# Editing a minibinder against a DUF192 protein

A single histidine sat among several arginines at the site on this target, a DUF192 domain-containing protein from Gammaproteobacteria. All structures were modeled, and every verdict on binding is a prediction from those models rather than a measurement.

Target sequence: MREGLVELRSINEEAITLPVRIAETAIQRRSGFQDVCPELMRHWSILFMFERDVTAEFHMRRVAEALDIAFVGADGRILDVQNMQPASTTGGSRRYTTKGSFRYALEASAGRLRKIALRPGDWRFERLSTLAP

Starting minibinder, 73 residues: MFNFNIKMKESDGEKSAFFEITDEDGRVVIDILIFLKDGKPDEVSLAVYEDYGLSPEEIDELVEKALELVKKQ

Predicted structure:
Amino acid sequence: MREGLVELRSINEEAITLPVRIAETAIQRRSGFQDVCPELMRHWSILFMFERDVTAEFHMRRVAEALDIAFVGADGRILDVQNMQPASTTGGSRRYTTKGSFRYALEASAGRLRKIALRPGDWRFERLSTLAP
Amino acid sequence: MFNFNIKMKESDGEKSAFFEITDEDGRVVIDILIFLKDGKPDEVSLAVYEDYGLSPEEIDELVEKALELVKKQ
């Protein structure tokens, strides 16, 4: 996965820059946080990128700790934010999705998105910068 | 009309089949991920590309065909 920076802007014009790993191929998106140790999960954020608007389901199979997920439209608006629980707590069958289509999904350790009060209407996805190889 | 590009994977005893389904021009219309339990399909996860405009019925037909192909593996 490539590395990048996501700039989020609030309605109060505050900006936050979040380092991300970019899941931009189907294989990378399928992997996500699977088999990532808890220590790395707490430091990583993953940005799922799609080339086109999509409806998709996210799972927590072999994901060690809870995650927050933010669904983002092509225009950068935050559409929905949810908490996802480890498969061991839900029996492994739970799928997470949002109503309507989206272009991006941002995953981070549970509580990290909450610390910045990331929610629909208050923040937007303003910029994605990829780090040069 | 649609091409079913299958990839089987096994990790930690968990098997899955991933289908990248493309049209005649090679454009991806749906991704289908099928998890296996005891050699049988257990759960299905989809990524549906909205600009292609598949109907719910078309999606169900593609999923059924993917399930059949998994059973032939």

Each mutant was compared with the baseline, the best design up to that point.

1. F18D, V28Y, D31Y and D51Q together were predicted to be deleterious. They put an acid in place of a ring on the binder's second strand, added two tyrosines and neutralized a loop aspartate. Neither design could be placed reliably on the target, so contacts offered no explanation. The start remained the baseline.

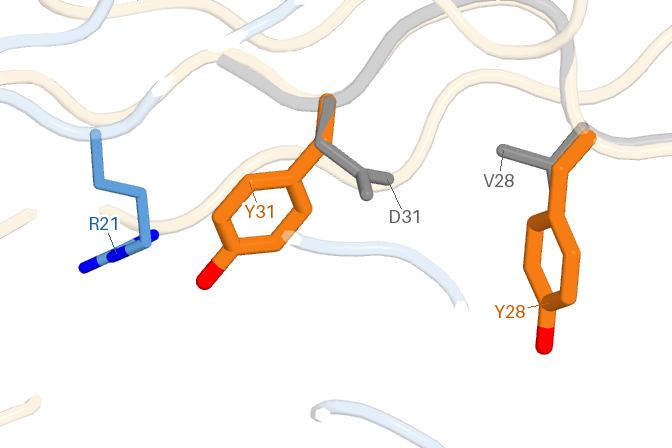
V28Y and D31Y near target Arg21, with the old binder laid onto the new pose, old side chains in gray, new ones in orange and target residues in blue. Each close-up shows one of several predicted models, with close polar atoms joined by dashes; the text follows the consensus of the predictions, so the two can differ.

2. F35Y with L46K ranked higher and became the baseline. The binder now had a credible pose. Its Tyr35, on the third strand, hydrogen-bonded to target Gln34 and His59 and lay against His59 and Arg61. Its Lys46, on the fourth, met target Glu57 through both backbone pairing and a salt bridge. Either edit, or both, may have settled the pose.

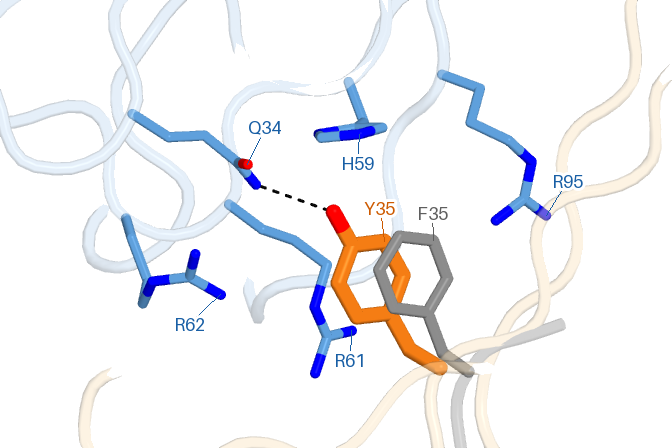
F35Y with target Gln34, His59, Arg61, Arg62 and Arg95.

3. S11K, E14D and R27K were predicted to boost binding and were kept. Binder Lys11 turned a hydrogen bond with target Asp35 into a salt bridge, a plausible source of the gain. The shorter Asp14 bridged only to target Arg61, where glutamate had also bridged to Arg62. Binder Lys27 rested against target Arg52 despite their like charges, and binder Tyr35 lost its hydrogen bond to His59.

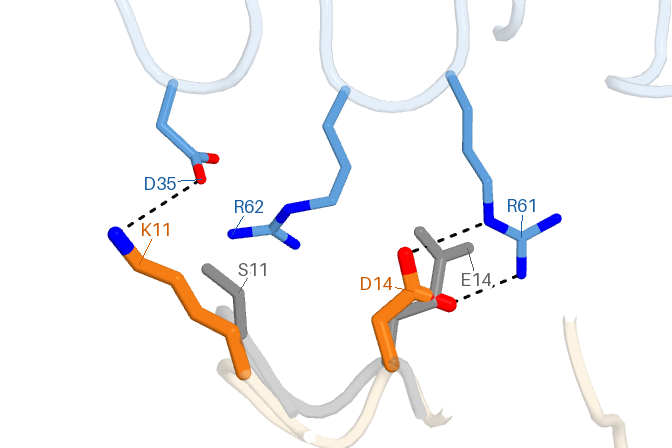
E14D and S11K with target Asp35, Arg61 and Arg62.

4. The predicted effect of F18Y, K27F and E50K was strongly negative. In the baseline, Phe18 touched target Ala26 and Arg30, Lys27 touched target Arg52, and Glu50 lay along target Asp53 to Thr55. The mutant had no dependable pose, so the damage could not be traced to one edit. It was dropped.

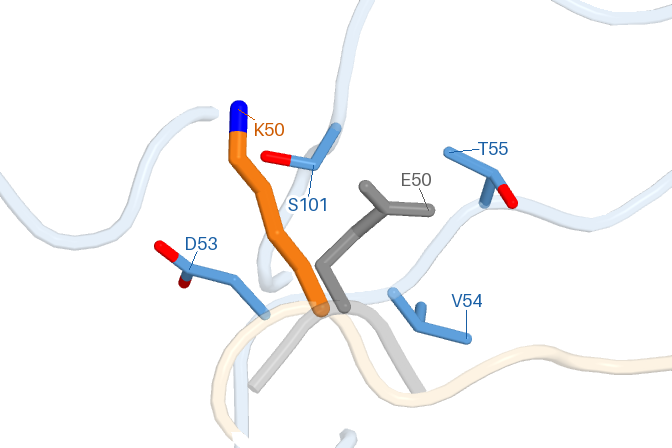
E50K with target Asp53, Val54, Thr55 and Ser101.

5. V28S, Y35H, V48N and E50D ranked far lower and were discarded. All four changed interface residues, and the binder's placement became uncertain. Binder Val28, Val48 and Glu50 had made backbone hydrogen bonds to target Arg52, Thr55 and Asp53, respectively. Asparagine suits a strand less well than valine and may have disturbed that pairing, while histidine may not have matched tyrosine's reach to target Gln34.

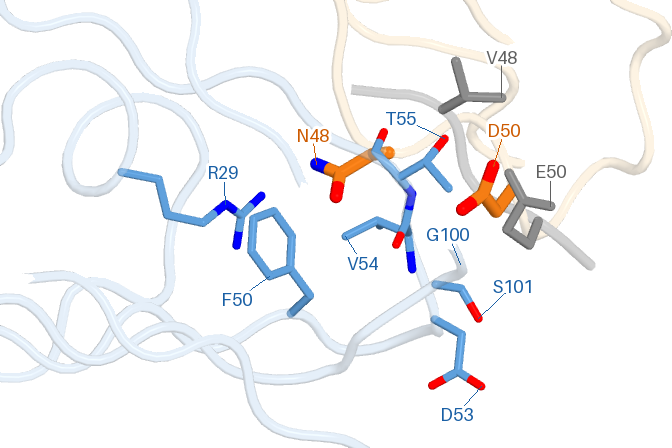
E50D and V48N, with the mutant laid onto the earlier pose, near target Phe50, Asp53, Val54 and Thr55.

6. E50K alone was predicted to be neutral and was not kept. Lysine gave up glutamate's contacts with target Val54 and Thr55, including a hydrogen bond, but retained the backbone bond to Asp53 and the contact with Ser101. This suggested that the fall in mutant 4 involved F18Y, K27F or the combination of edits.

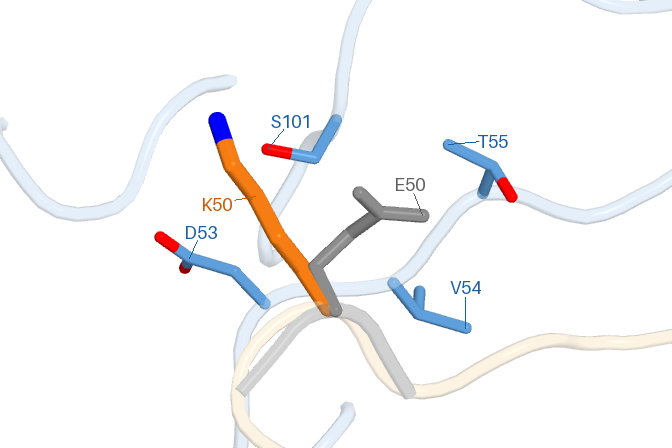
E50K beside target Asp53, Val54, Thr55 and Ser101.

7. With L33K, predicted affinity was lower, and the baseline stood. This third-strand leucine had only grazed target His59, whereas lysine lay against target Arg30. Binder Asp31 and Ser45 gained hydrogen bonds to that arginine, but binder Lys46 lost a backbone bond to target Glu57. That loss, or the added positive charge beside an arginine, may have outweighed the gains.

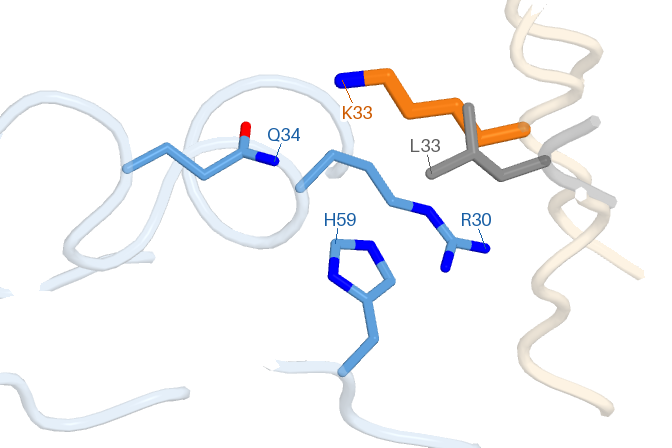
L33K with target Arg30, Gln34 and His59.

8. S45F was predicted to be beneficial and was carried forward. The small fourth-strand serine had scarcely reached target Glu57, His59 and Arg95, and phenylalanine packed against all three. Its ring probably filled spare space, since histidine rings and the carbon stems of charged side chains make good packing surfaces. Binder Glu43 also gained a hydrogen bond to target Ser93, although binder Lys9 came near the like-charged target Arg62.

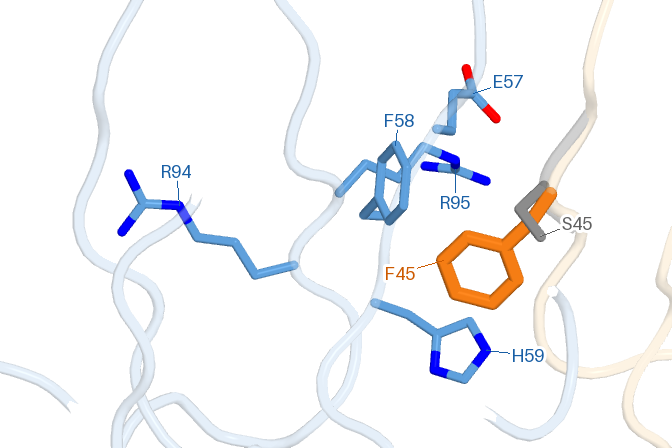
S45F with target Glu57, Phe58, His59, Arg94 and Arg95.

9. K11H, K46H, V48S and Y49F were predicted to diminish binding sharply and were rejected. The histidines gave up the salt bridges to target Asp35 and Glu57, and binder Phe49 lacked the hydroxyl that had bonded to target Arg29. Backbone pairing with target Thr55 and Glu57 survived, which suggested that pairing alone could not make up for the lost side-chain bonds.

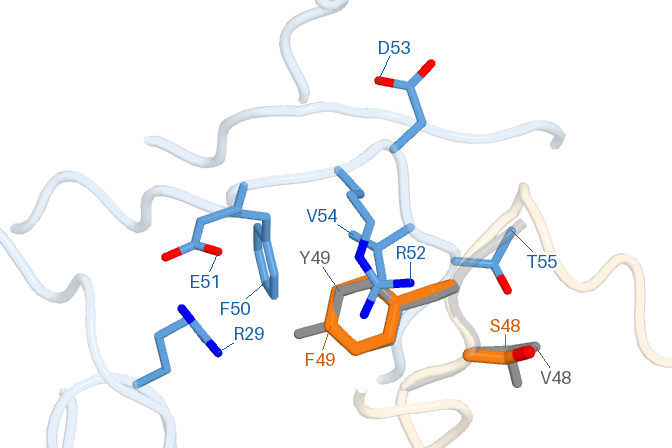
Y49F and V48S with target Arg29, Arg52, Val54 and Thr55.

10. K11Y, K46L and Y49H ranked far below the baseline and were set aside. No trustworthy pose emerged. As in mutant 9, the edits removed the lysines paired with target Asp35 and Glu57 and the tyrosine bonded to target Arg29. That pointed to the value of the group without singling out a member.

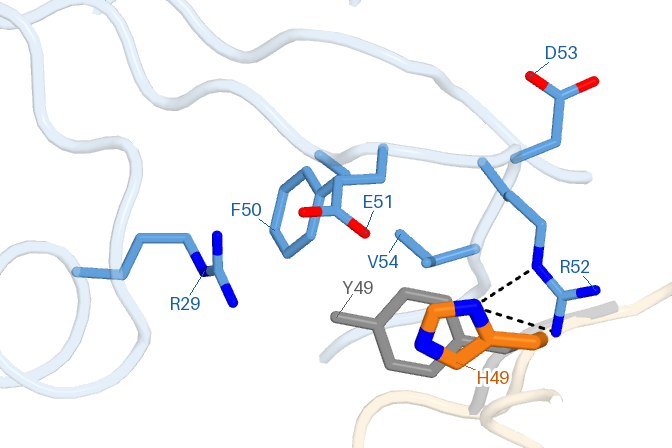
Y49H with target Arg29 and Phe50 through Val54.

11. K7E, A47T and Y52M had a positive predicted effect and gave the next baseline. On the binder's first strand, Lys7 had only brushed target Ile27, while Glu7 formed a salt bridge with target Arg30. Threonine, branched and well suited to strands, extended position 47's packing from target Ala56 to Phe50 and Val54. Binder Met52, like the tyrosine before it, hardly met target Arg52, so the other two edits were likelier contributors.

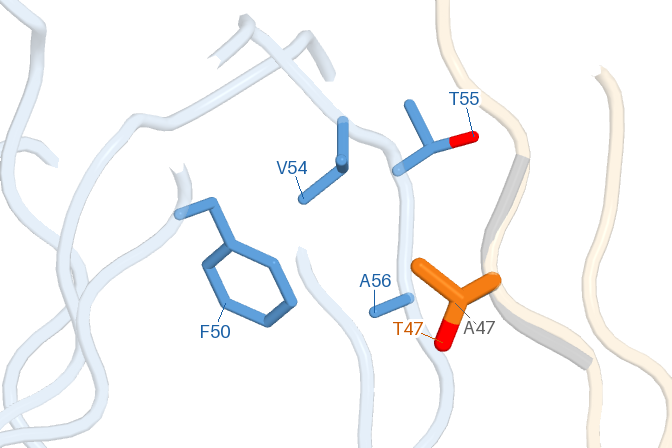
A47T with target Phe50, Val54, Thr55 and Ala56.

12. Predicted affinity was lower for E7F with Y49R, and neither was kept. Binder Phe7 lost the bridge to target Arg30 and found no lasting contact. Binder Arg49 gained a bridge to target Glu51, but replaced the hydrogen bond to target Arg29 with a close approach of like charges. Both edits appeared ill matched to this pair of helix arginines.

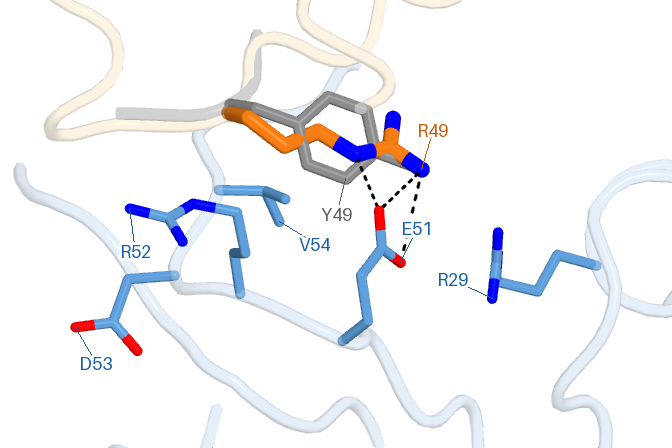
Y49R with target Arg29 and Glu51 through Val54.

13. K11L, D14S, V48E and E50Q were predicted to be deleterious, leaving the baseline unchanged. Binder positions 48 and 50 kept their contacts. Leu11, however, could not pair with target Asp35, and Ser14 offered target Arg61 a hydrogen bond in place of a salt bridge. The missing charge pairs were the most evident explanation.

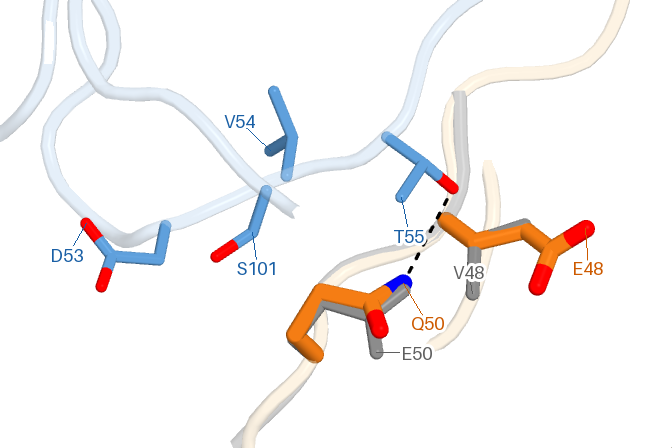
E50Q and V48E with target Asp53, Val54, Thr55 and Ser101.

14. E7A, K11Q, D14A and D51I ranked much lower and were not adopted. Each removed a salt bridge, to target Arg30, Asp35, Arg61 and Arg52 in that order. Binder Gln11 still hydrogen-bonded to Asp35 and binder Ile51 leaned on Arg52, but uncharged contacts seemed to be poor substitutes on this highly charged surface.

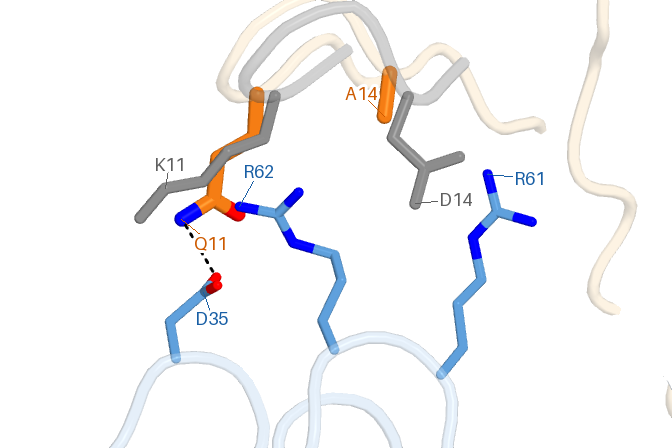
K11Q and D14A with target Asp35, Arg61 and Arg62.

15. D31E and E50V were predicted to boost binding and entered the baseline. Binder Asp31 had made no stable contact from the third strand, whereas glutamate, one carbon longer, formed a salt bridge with target Arg29. Binder Val50 lost the hydrogen bond to target Thr55 but kept the backbone bond to Asp53. Given the tolerance seen in mutant 6, the new bridge was the likelier cause, though it was not tested alone.

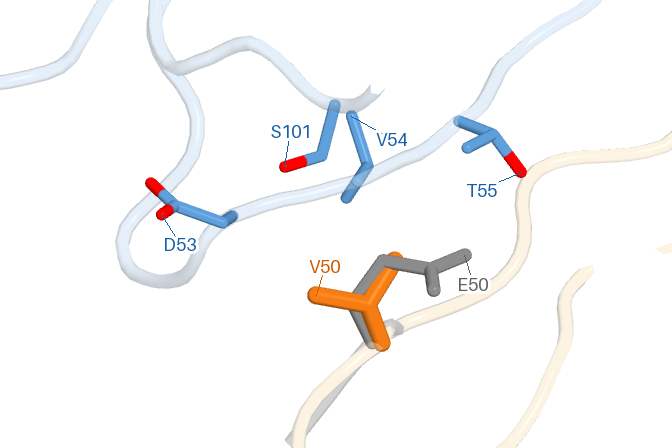
E50V with target Asp53, Val54, Thr55 and Ser101.

16. M1G left predicted affinity about the same and was not carried forward. Neither methionine nor glycine at the binder's N-terminus made a persistent contact with the target.

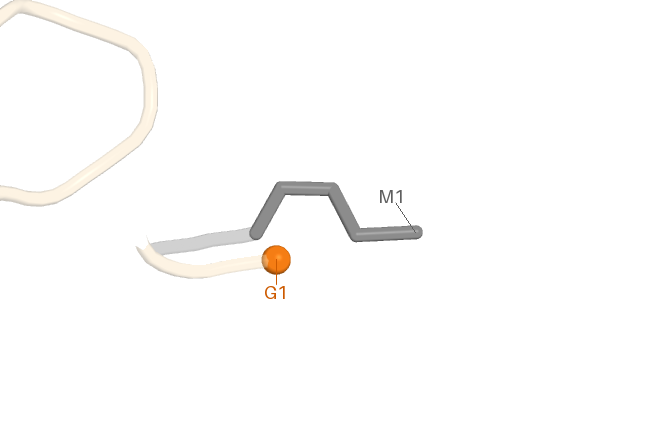
M1G, with no target residue close enough to be drawn.

17. N5S, D12K, F19L and V29A ranked higher, and all were kept. Only the binder's loop residue Lys12 engaged the target, lying against Asp35 and Arg62 where aspartate had made no steady contact. A positive charge near Asp35 may have helped, but binder Lys9 and Lys11 also came close to target arginines. The contacts did not clearly explain the gain.

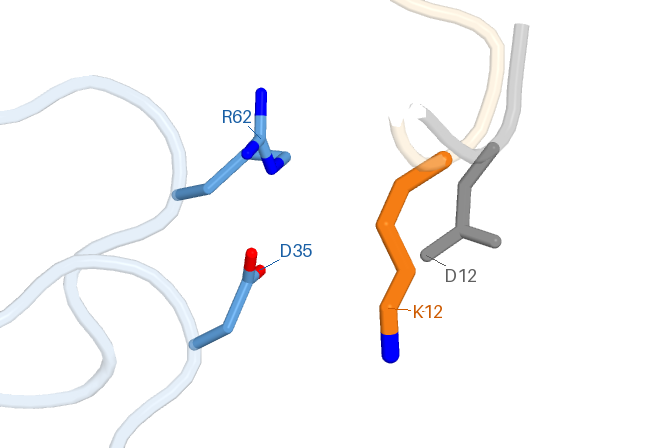
D12K with target Asp35 and Arg62.

18. For E7K with Y35D the predicted effect was negative, and the baseline held. Binder Lys7 lost the bridge to target Arg30. The aspartate at binder position 35 bridged to target Arg61 but gave up tyrosine's hydrogen bond to Gln34. Meanwhile binder Glu43 switched from target Arg61 to Arg95, and binder Lys12 gained a bridge to target Asp35. The new charge pairs apparently did not repay the losses.

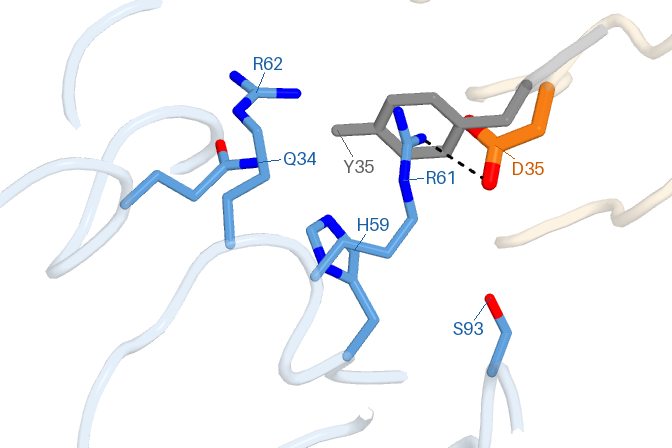
Y35D with target Gln34, His59, Arg61, Arg62 and Ser93.

The best design overall was mutant 17, which ranked far higher than the start and had a confidently predicted interface. It combined the edits of mutants 2, 3, 8, 11, 15 and 17.

Final sequence: MFNFSIEMKEKKGDKSAFLEITDEDGKVAIEILIYLKDGKPDEVFKTVYVDMGLSPEEIDELVEKALELVKKQ

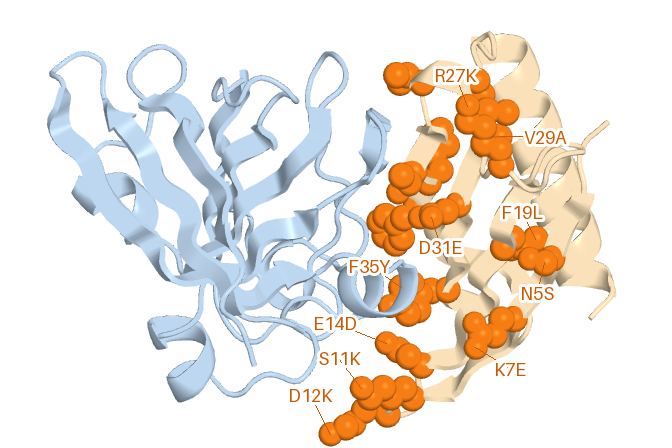
The whole final complex, with the target in pale blue, the binder in pale orange and side chains that differ from the start as orange spheres.

The predictions favored a binder that paired its backbone at positions 46, 48 and 50 with target Glu57, Thr55 and Asp53. Along that stretch they favored phenylalanine at 45 against target Glu57, His59 and Arg95, the only gain isolated to one edit. The best design also had lysine at 46 for target Glu57, threonine at 47 for the target's Phe50, Val54 and Ala56 patch, valine at 48, and tyrosine at 49 for target Arg29. Position 50 accepted glutamate, lysine or valine.

Around that strand, the predictions favored complementary charges, although the evidence came from grouped edits. Acids at binder positions 7, 14, 31 and 51 faced target Arg30, Arg61, Arg29 and Arg52, and lysine at 11 faced target Asp35. Tyrosine at binder position 35 supplied a hydrogen bond to target Gln34 and packing against Arg61. The predictions argued against stripping out several salt bridges at once, replacing the tyrosines at 35 and 49, or placing positive side chains at 7, 33 or 49, near the arginines of the target's helix.